The starting design was a nanobody (VHH) modelled against a tetratricopeptide repeat protein from Myxococcus, lying across its helices with all three CDR loops and one side of the framework.

Target sequence: MSHTESLRLEADRKFEEGDFAGAREAYRSCLLESAPTPGALGNLSIAEDWDRLEFRIELSKRHPDSKEVRLALAHAYLNAQRPPQAVALLDELIGAETESARRIPLLLVRLRAALAARNFDIAAVDFVELWMAGAHIPPARRFRKGMLREVSGVVDPGVETMLRALESQLTSEASLLEFIAAKRGQLRALADLA

Starting nanobody: QVQLVESGGGSVQAGGSLRLSCAASGNIFYFEALGWFRQAPGKEREGVAALMIHKGKRYYADSVKGRFTVSLDNAKNTVYLQMNSLKPEDTALYYCAAADFVREDLVLSPDEYDYWGQGTQVTVSA

Predicted starting complex, target first:
């Protein structure tokens, strides 16, 4: 039994026993010494106290090519109330993703990060792309309803009004494509002015 | 397509333990929530346990708190439900489910989940 396999088994055992402090230490050792897995990252998130950004930063330095570690770091920035840093990481992850279906979970996180950062231009673009993708995810109405609930707590009435008007106006593929083109043009114009 | 396959069900005496496994075909790290649900004959499907991976939070129905634990396998694309101190009332068909998008206060609601397994039977005898 390898050292890393022994650490993994110990971490899982402590986690199942409810020894979360011990599980946290064992998962951290496992993740530093071997290729990170979704399960180890997920169980560590459960076992940790709030605001453990420092370890996620260390982990990203150890595994610079791991998409899972970078996504975990983006979430850690959001949990630490640092949404612009989460947006920056998600820009890289989304830019590297070539398959539309694999973009959806990344866009959901960037939408949340953009809303939290009050970057409403990115939020609008991500919302529209997710809305279009939702037409192909059964059941599409549930996915879109969840998106509206995600933004309902934002205190900016202009964003909520825009998103609700978007729902009522985007009744065909053609109108949706036209809306996206207009919004991307607005974002480009804003970036050029800055 | 996302496929979820449950295993580990069976018959056990009251007070016993079972561990259910749910193997996923996709990368579970990209789901917002993973959950375990159950349905006894003639009853509505109900939430048992769930986790929101990136929030690091676990949720349990009141009837199973302290007895059941949801977790992830760190080497496999697998979700577990450890069930201890089983009671005859825990007898049901158990389902694994995943959601791309879920509201935290509804994380135990079956209506919030998009992907479902076929279920595995758990029978607890007196």

Residues are numbered sequentially along each chain, not by an antibody scheme. Every structure and every effect on binding described here came from calculation rather than measurement.

In CDR1, Phe29 and Tyr30 covered a hydrophobic patch around target Leu71, and Glu32 formed a salt bridge with target Arg112. CDR2 rested against target Ile46 and His75, while CDR3 reached target Leu108, Arg142 and Arg149. Framework residues, including Arg19, Leu72 and Asn74, met the target's N-terminal helices. Each mutant was compared with its parent, the best design up to that point.

## Mutant 1: F29G, F101G, D114G

Together, F29G, F101G and D114G were predicted to diminish binding greatly. Phe29 had nestled among target Pro38, Leu41 and Leu71, Phe101 had lain against target Leu108 and Met147, and Asp114 had paired with target Arg142. Glycine can supply none of these side-chain contacts, and the mutant could not be placed reliably.

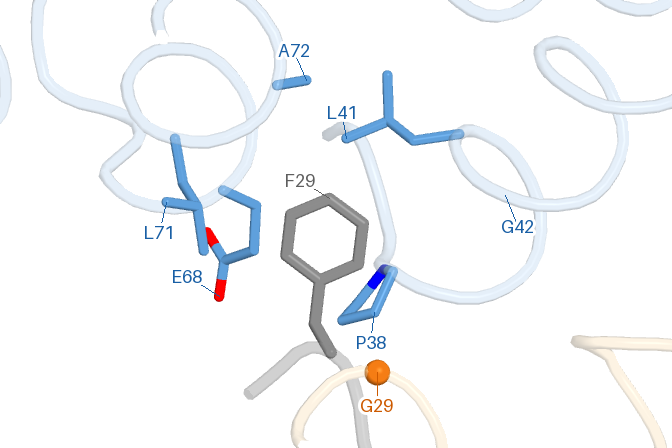
F29G, with the old side chain in gray, the new residue in orange, and target residues including Pro38, Leu41 and Leu71 in blue. Throughout, dashed lines are the polar contacts of just the one model drawn; the discussion ignores those that don't recur across predictions.

## Mutant 2: H54L

H54L ranked worse than the parent. In CDR2, His54 had leaned on target His75 while its backbone hydrogen-bonded to target Asn79. Leucine may be a poor substitute for a flat, polar ring here, although the mutant's pose was too uncertain to show why.

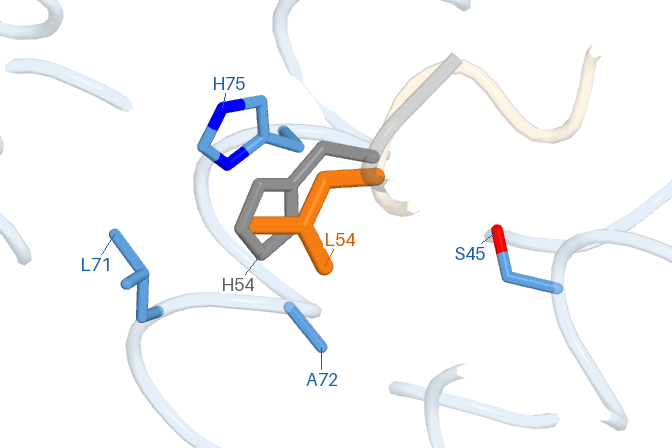
H54L beside target Ser45, Leu71, Ala72 and His75.

## Mutant 3: D105N

D105N was predicted to improve binding and was carried forward. Neither residue at this CDR3 position held a steady contact with the target. Elsewhere, binder Asp100 gained contact with target Pro105, Phe101 with target Arg142, and Asn74 with the backbone of target Arg8. Removing the charge may have helped indirectly, by letting the loop settle differently.

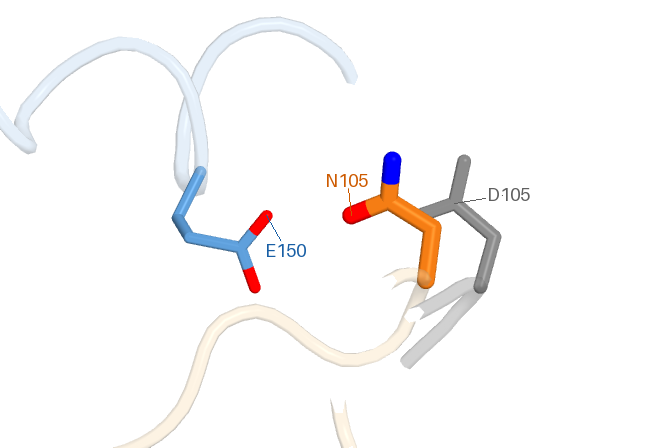
D105N with target Glu150.

## Mutant 4: G56E, R58Y, R103L

The combination of G56E, R58Y and R103L scored far below the new parent. Gly56 had brushed target Ser45 and Ile46, Arg58 had rested on that same isoleucine, and Arg103 had just reached target Glu150. No dependable pose emerged. Glutamate might crowd the space that glycine left open, but no single mutation could be blamed.

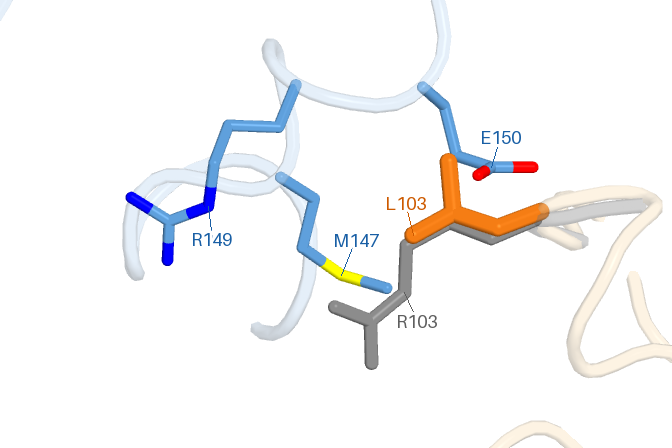
R103L, laid onto the parent's pose, near target Met147, Arg149 and Glu150.

## Mutant 5: R103H

R103H was favored by the calculation and joined D105N in the parent. Arg103 had only grazed target Glu150, His103 made no lasting contact, and binder Asn74 lost its hydrogen bond to target Arg8, so the contacts did not explain the gain. A mostly neutral histidine may suit the vicinity of target Arg149 better than another positive charge.

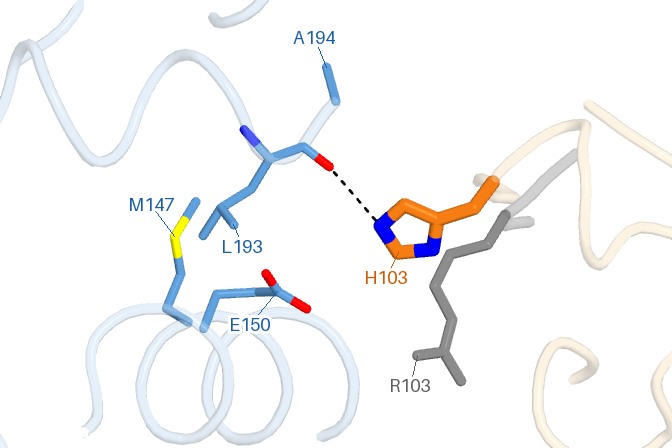
R103H with target Met147, Glu150, Leu193 and Ala194.

## Mutant 6: F29G

On its own, F29G was predicted to impair binding severely. The ring had contacted target Pro38, Leu41, Glu68, Leu71 and Ala72, and without it the nanobody had no well-defined placement. This parent apparently relied on the ring to cover that largely nonpolar patch.

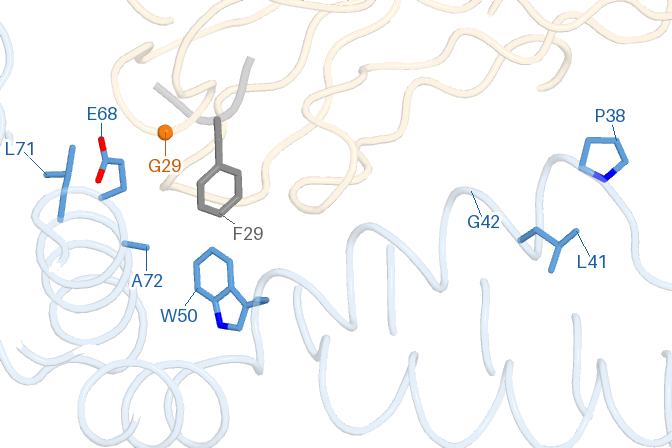
F29G amid target Pro38, Leu41, Trp50, Glu68 and Leu71.

## Mutant 7: K57I

K57I ranked far worse than the parent. Neither lysine nor isoleucine at this CDR2 position engaged the target steadily, leaving no local explanation. The differences lay in CDR3: Phe101 lost its packing and backbone hydrogen bond with target Arg142, and Asp100 left target Pro139. New contacts, including binder His103 against target Arg149, evidently did not compensate.

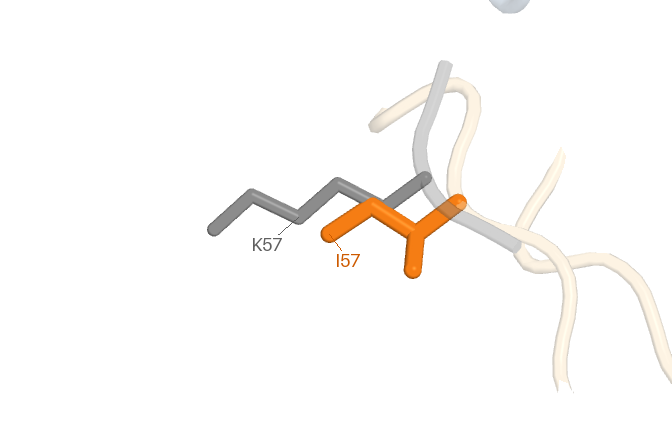
K57I, with no target residue close enough to be drawn.

## Mutant 8: D100L

D100L was disfavored by the calculation. In CDR3, Asp100 had sat against target Pro105 and Pro139, whereas leucine merely skimmed target Ile104, Pro105 and Leu108. The nanobody shifted, gaining framework contacts through Asp73 but losing the Arg19 salt bridge to target Glu16 and the Asn27 hydrogen bond to target Glu68. Hydrophobicity alone seemed insufficient for this nonpolar site.

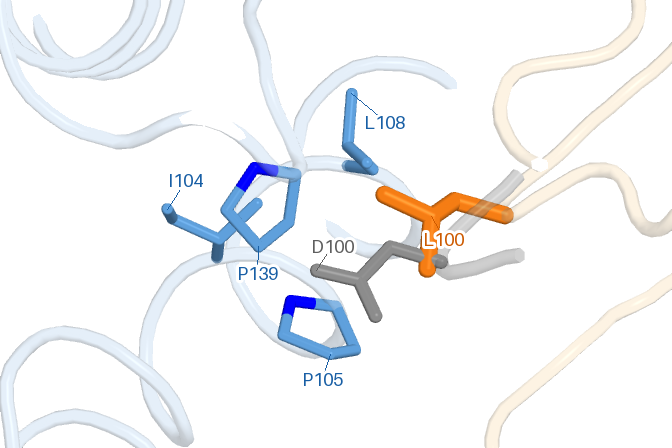
D100L near target Ile104, Pro105, Leu108 and Pro139.

## Mutant 9: F29G, K57I, D100Y

Combining F29G, K57I and D100Y was predicted to boost binding, and all three entered the parent. Tyr100 lay against target Pro105 and Pro139, Gly29 kept only a faint touch on target Pro38 and Leu71, and Ile57 had no steady contact. Binder Asn74 gained a hydrogen bond to target Asp12.

Aromatic rings stack well on proline, which made tyrosine a plausible source of the gain, but D100Y was never tested alone. F29G and K57I had each ranked far worse in the same parent, so a mutation's effect alone was a poor guide to the combination.

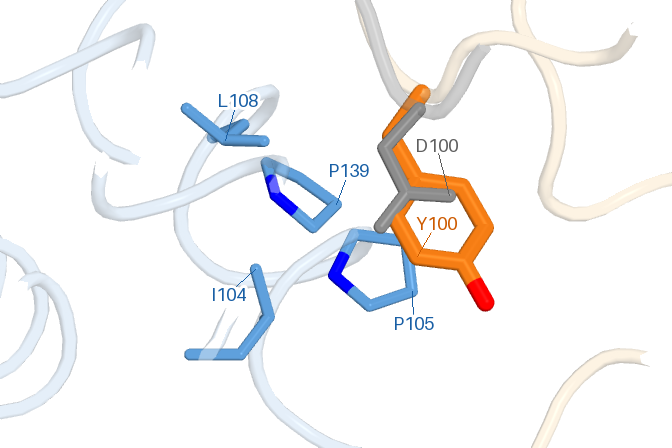
D100Y with target Ile104, Pro105, Leu108 and Pro139.

## Mutant 10: Y30F, L51G, E112D

The mutant carrying Y30F, L51G and E112D scored far below its parent. Phe30 preserved the contacts with target Leu71, Pro105 and Leu106, and Asp112 kept a backbone hydrogen bond to target Arg142 while adding a salt bridge. Gly51, however, gave up leucine's contact with target Ile46. That loss may have outweighed new backbone hydrogen bonds from CDR2 to target Ser45 and Asn79, though the mutations were not separated.

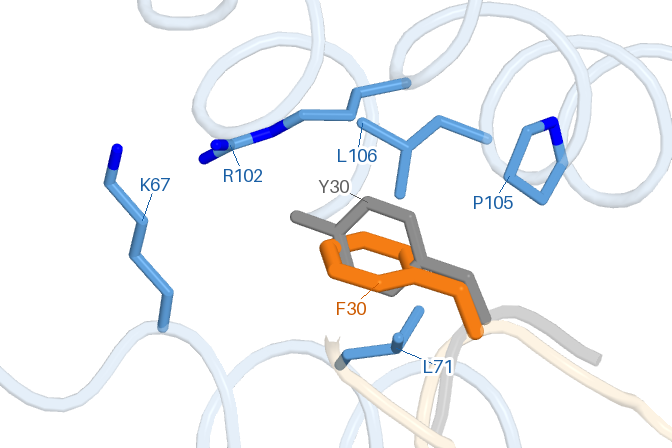
Y30F beside target Leu71, Arg102, Pro105 and Leu106.

## Mutant 11: H54L

H54L, made in the current parent, was predicted to diminish binding sharply. Here His54 had touched target His75 and hydrogen-bonded through its backbone to target Ser45. Leucine again left the pose unresolved. Since it has the same backbone groups, the histidine ring probably mattered for packing or for positioning the loop.

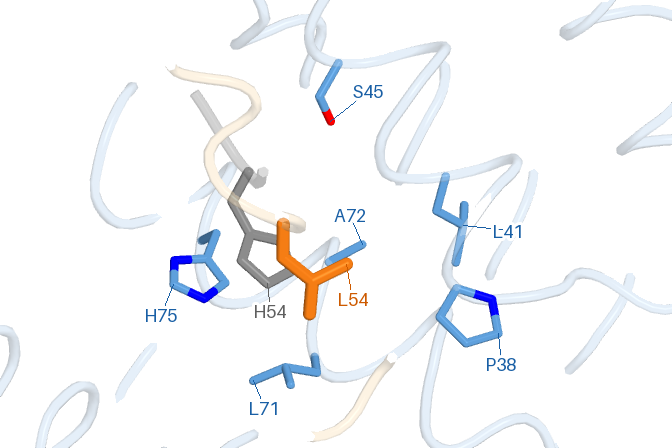
H54L near target Leu41, Ser45, Leu71 and His75.

## Mutant 12: D114E

D114E was strongly disfavored by the calculation. Asp114, late in CDR3, had fitted against target Pro138 and Pro139 while forming a salt bridge with target Arg142. Glutamate retained the charge but gave no trustworthy pose, suggesting that this site had little room for an extra methylene group.

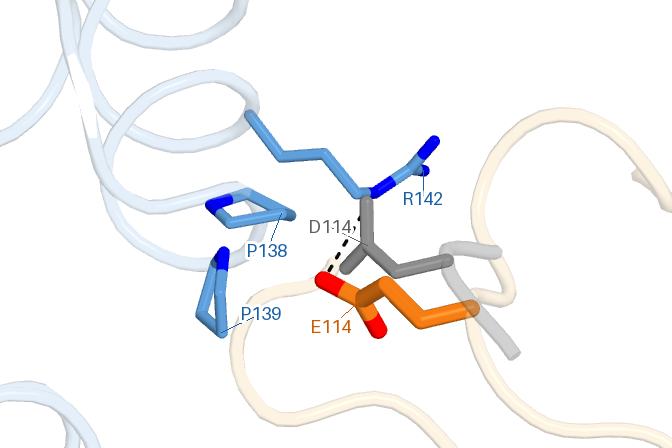
D114E beside target Pro138, Pro139 and Arg142.

## Mutant 13: H54P

With H54P, the design ranked far worse. Proline removed the imidazole that had met target His75, and its constrained backbone may also have disturbed the hydrogen bond to target Ser45. The modelled complex was too uncertain to confirm either explanation.

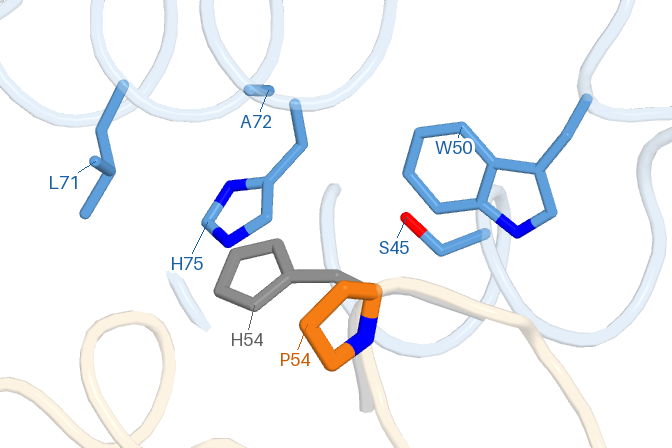
H54P with target Ser45, Trp50 and His75.

## Mutant 14: K55I

K55I was predicted to impair binding greatly. The backbone of Lys55 in CDR2 had hydrogen-bonded to target Arg52, while isoleucine made only glancing contact with target Ser45 and Asn79. The pose moved, and binder Ile28 came away from target Pro38. A beta-branched, hydrophobic residue may have distorted this part of the loop.

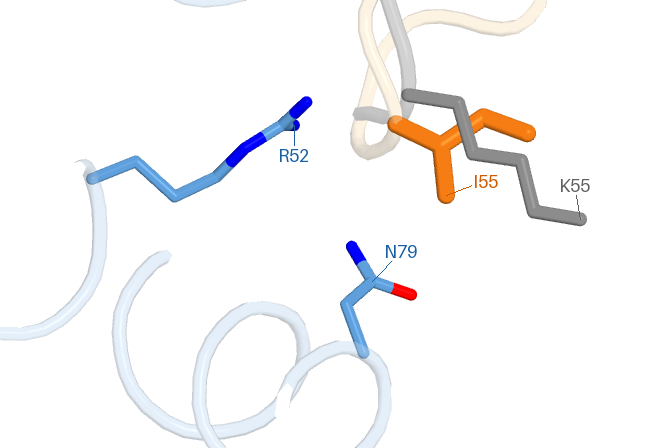
K55I near target Arg52 and Asn79.

## Mutant 15: E32P, D111S, D114R

E32P, D111S and D114R together scored far below the parent. Glu32 and Asp114 had formed salt bridges with target Arg112 and Arg142, respectively, and Asp111 had lightly touched the latter. The mutations removed these acids and put a positive charge where one had faced arginine. Repulsion was a plausible contributor, but the mutant found no convincing position.

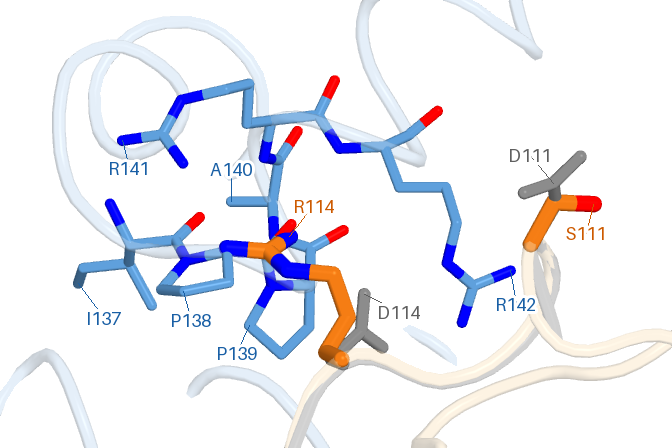
D114R and D111S, laid onto the parent's pose, near target Pro138, Pro139, Arg141 and Arg142.

## Mutant 16: G29L, E32Q, H103R

The set G29L, E32Q and H103R ranked worse than the parent. Leu29 filled in against target Pro38, Leu41 and Glu68, but Gln32 lost the salt bridge to target Arg112. His103, which in this parent hydrogen-bonded to target Glu150, gave way to an arginine close to the like charge of target Arg149. CDR2 gained contacts, while CDR3 lost packing against target Pro139 and Arg142. Poorer charge matching may have cost more than the leucine returned.

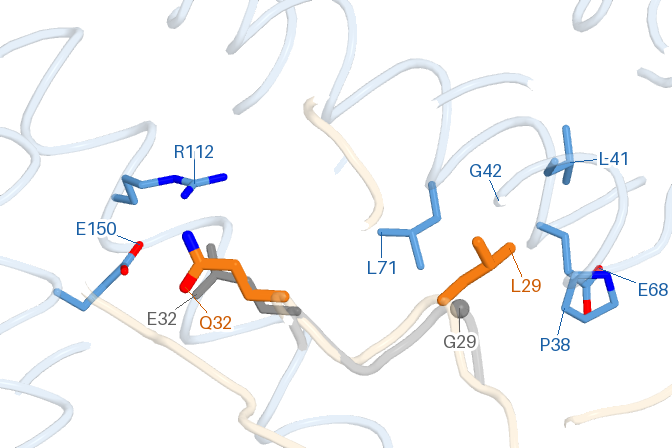
G29L and E32Q with target Pro38, Leu41, Glu68 and Arg112.

## Mutant 17: Y100L

Y100L was heavily disfavored by the calculation. Tyr100 had spanned target Pro105 and Pro139, and its replacement left the binding mode undefined. Leucine had now scored below both aspartate and tyrosine, each of which reached both prolines, so shape appeared to matter more here than hydrophobicity.

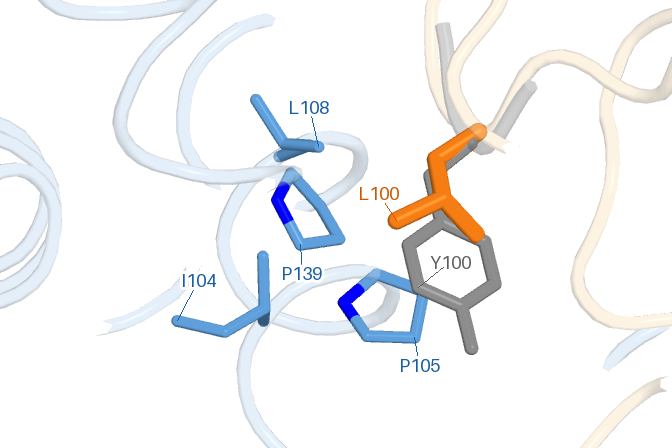
Y100L beside target Ile104, Pro105, Leu108 and Pro139.

## The resulting design and what the target wants

The best design was mutant 9, which carried F29G, K57I, D100Y, R103H and D105N. It ranked far better than the start, and its interface was predicted with moderate confidence.

Final nanobody: QVQLVESGGGSVQAGGSLRLSCAASGNIGYFEALGWFRQAPGKEREGVAALMIHKGIRYYADSVKGRFTVSLDNAKNTVYLQMNSLKPEDTALYYCAAAYFVHENLVLSPDEYDYWGQGTQVTVSA

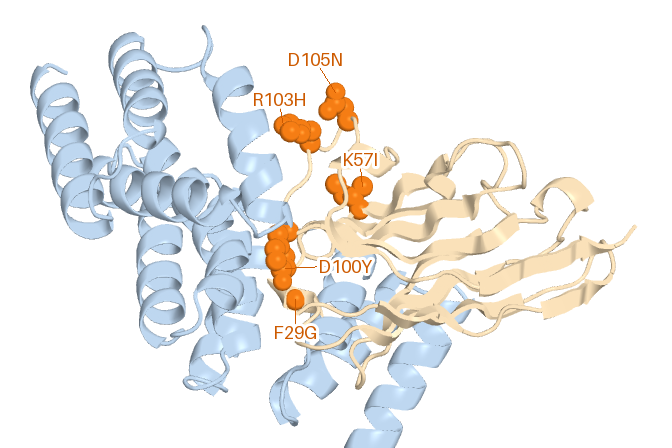
The whole final complex, with the target in pale blue, the binder in pale orange and the side chains that differ from the start as orange spheres.

The predictions favored a CDR3 fitted closely to the target's Pro105, Pro138, Pro139 and Arg142. On the binder, that meant tyrosine rather than leucine at 100 and the short acid aspartate at 114, with Phe101 lying against target Leu108 and Phe143. Histidine was preferred to arginine at binder position 103, and asparagine to aspartate at 105. In CDR2, the calculations favored keeping His54 against target His75, and lysine at 55.

The best design also retained Glu32 opposite target Arg112, Tyr30 on the patch around target Leu71, and Leu51 and Arg58 on target Ile46. Like Phe101, these were changed only in combinations, so their individual importance remained an inference. The framework contacts of Arg19, Ser71, Leu72 and Asn74 went untested.

The predictions argued against leucine or proline at binder position 54, isoleucine at 55, a longer acid at 114, and combinations that removed the acids facing the target's arginines. Glycine at 29 and isoleucine at 57 were each disfavored alone, and were accepted only together and alongside Tyr100.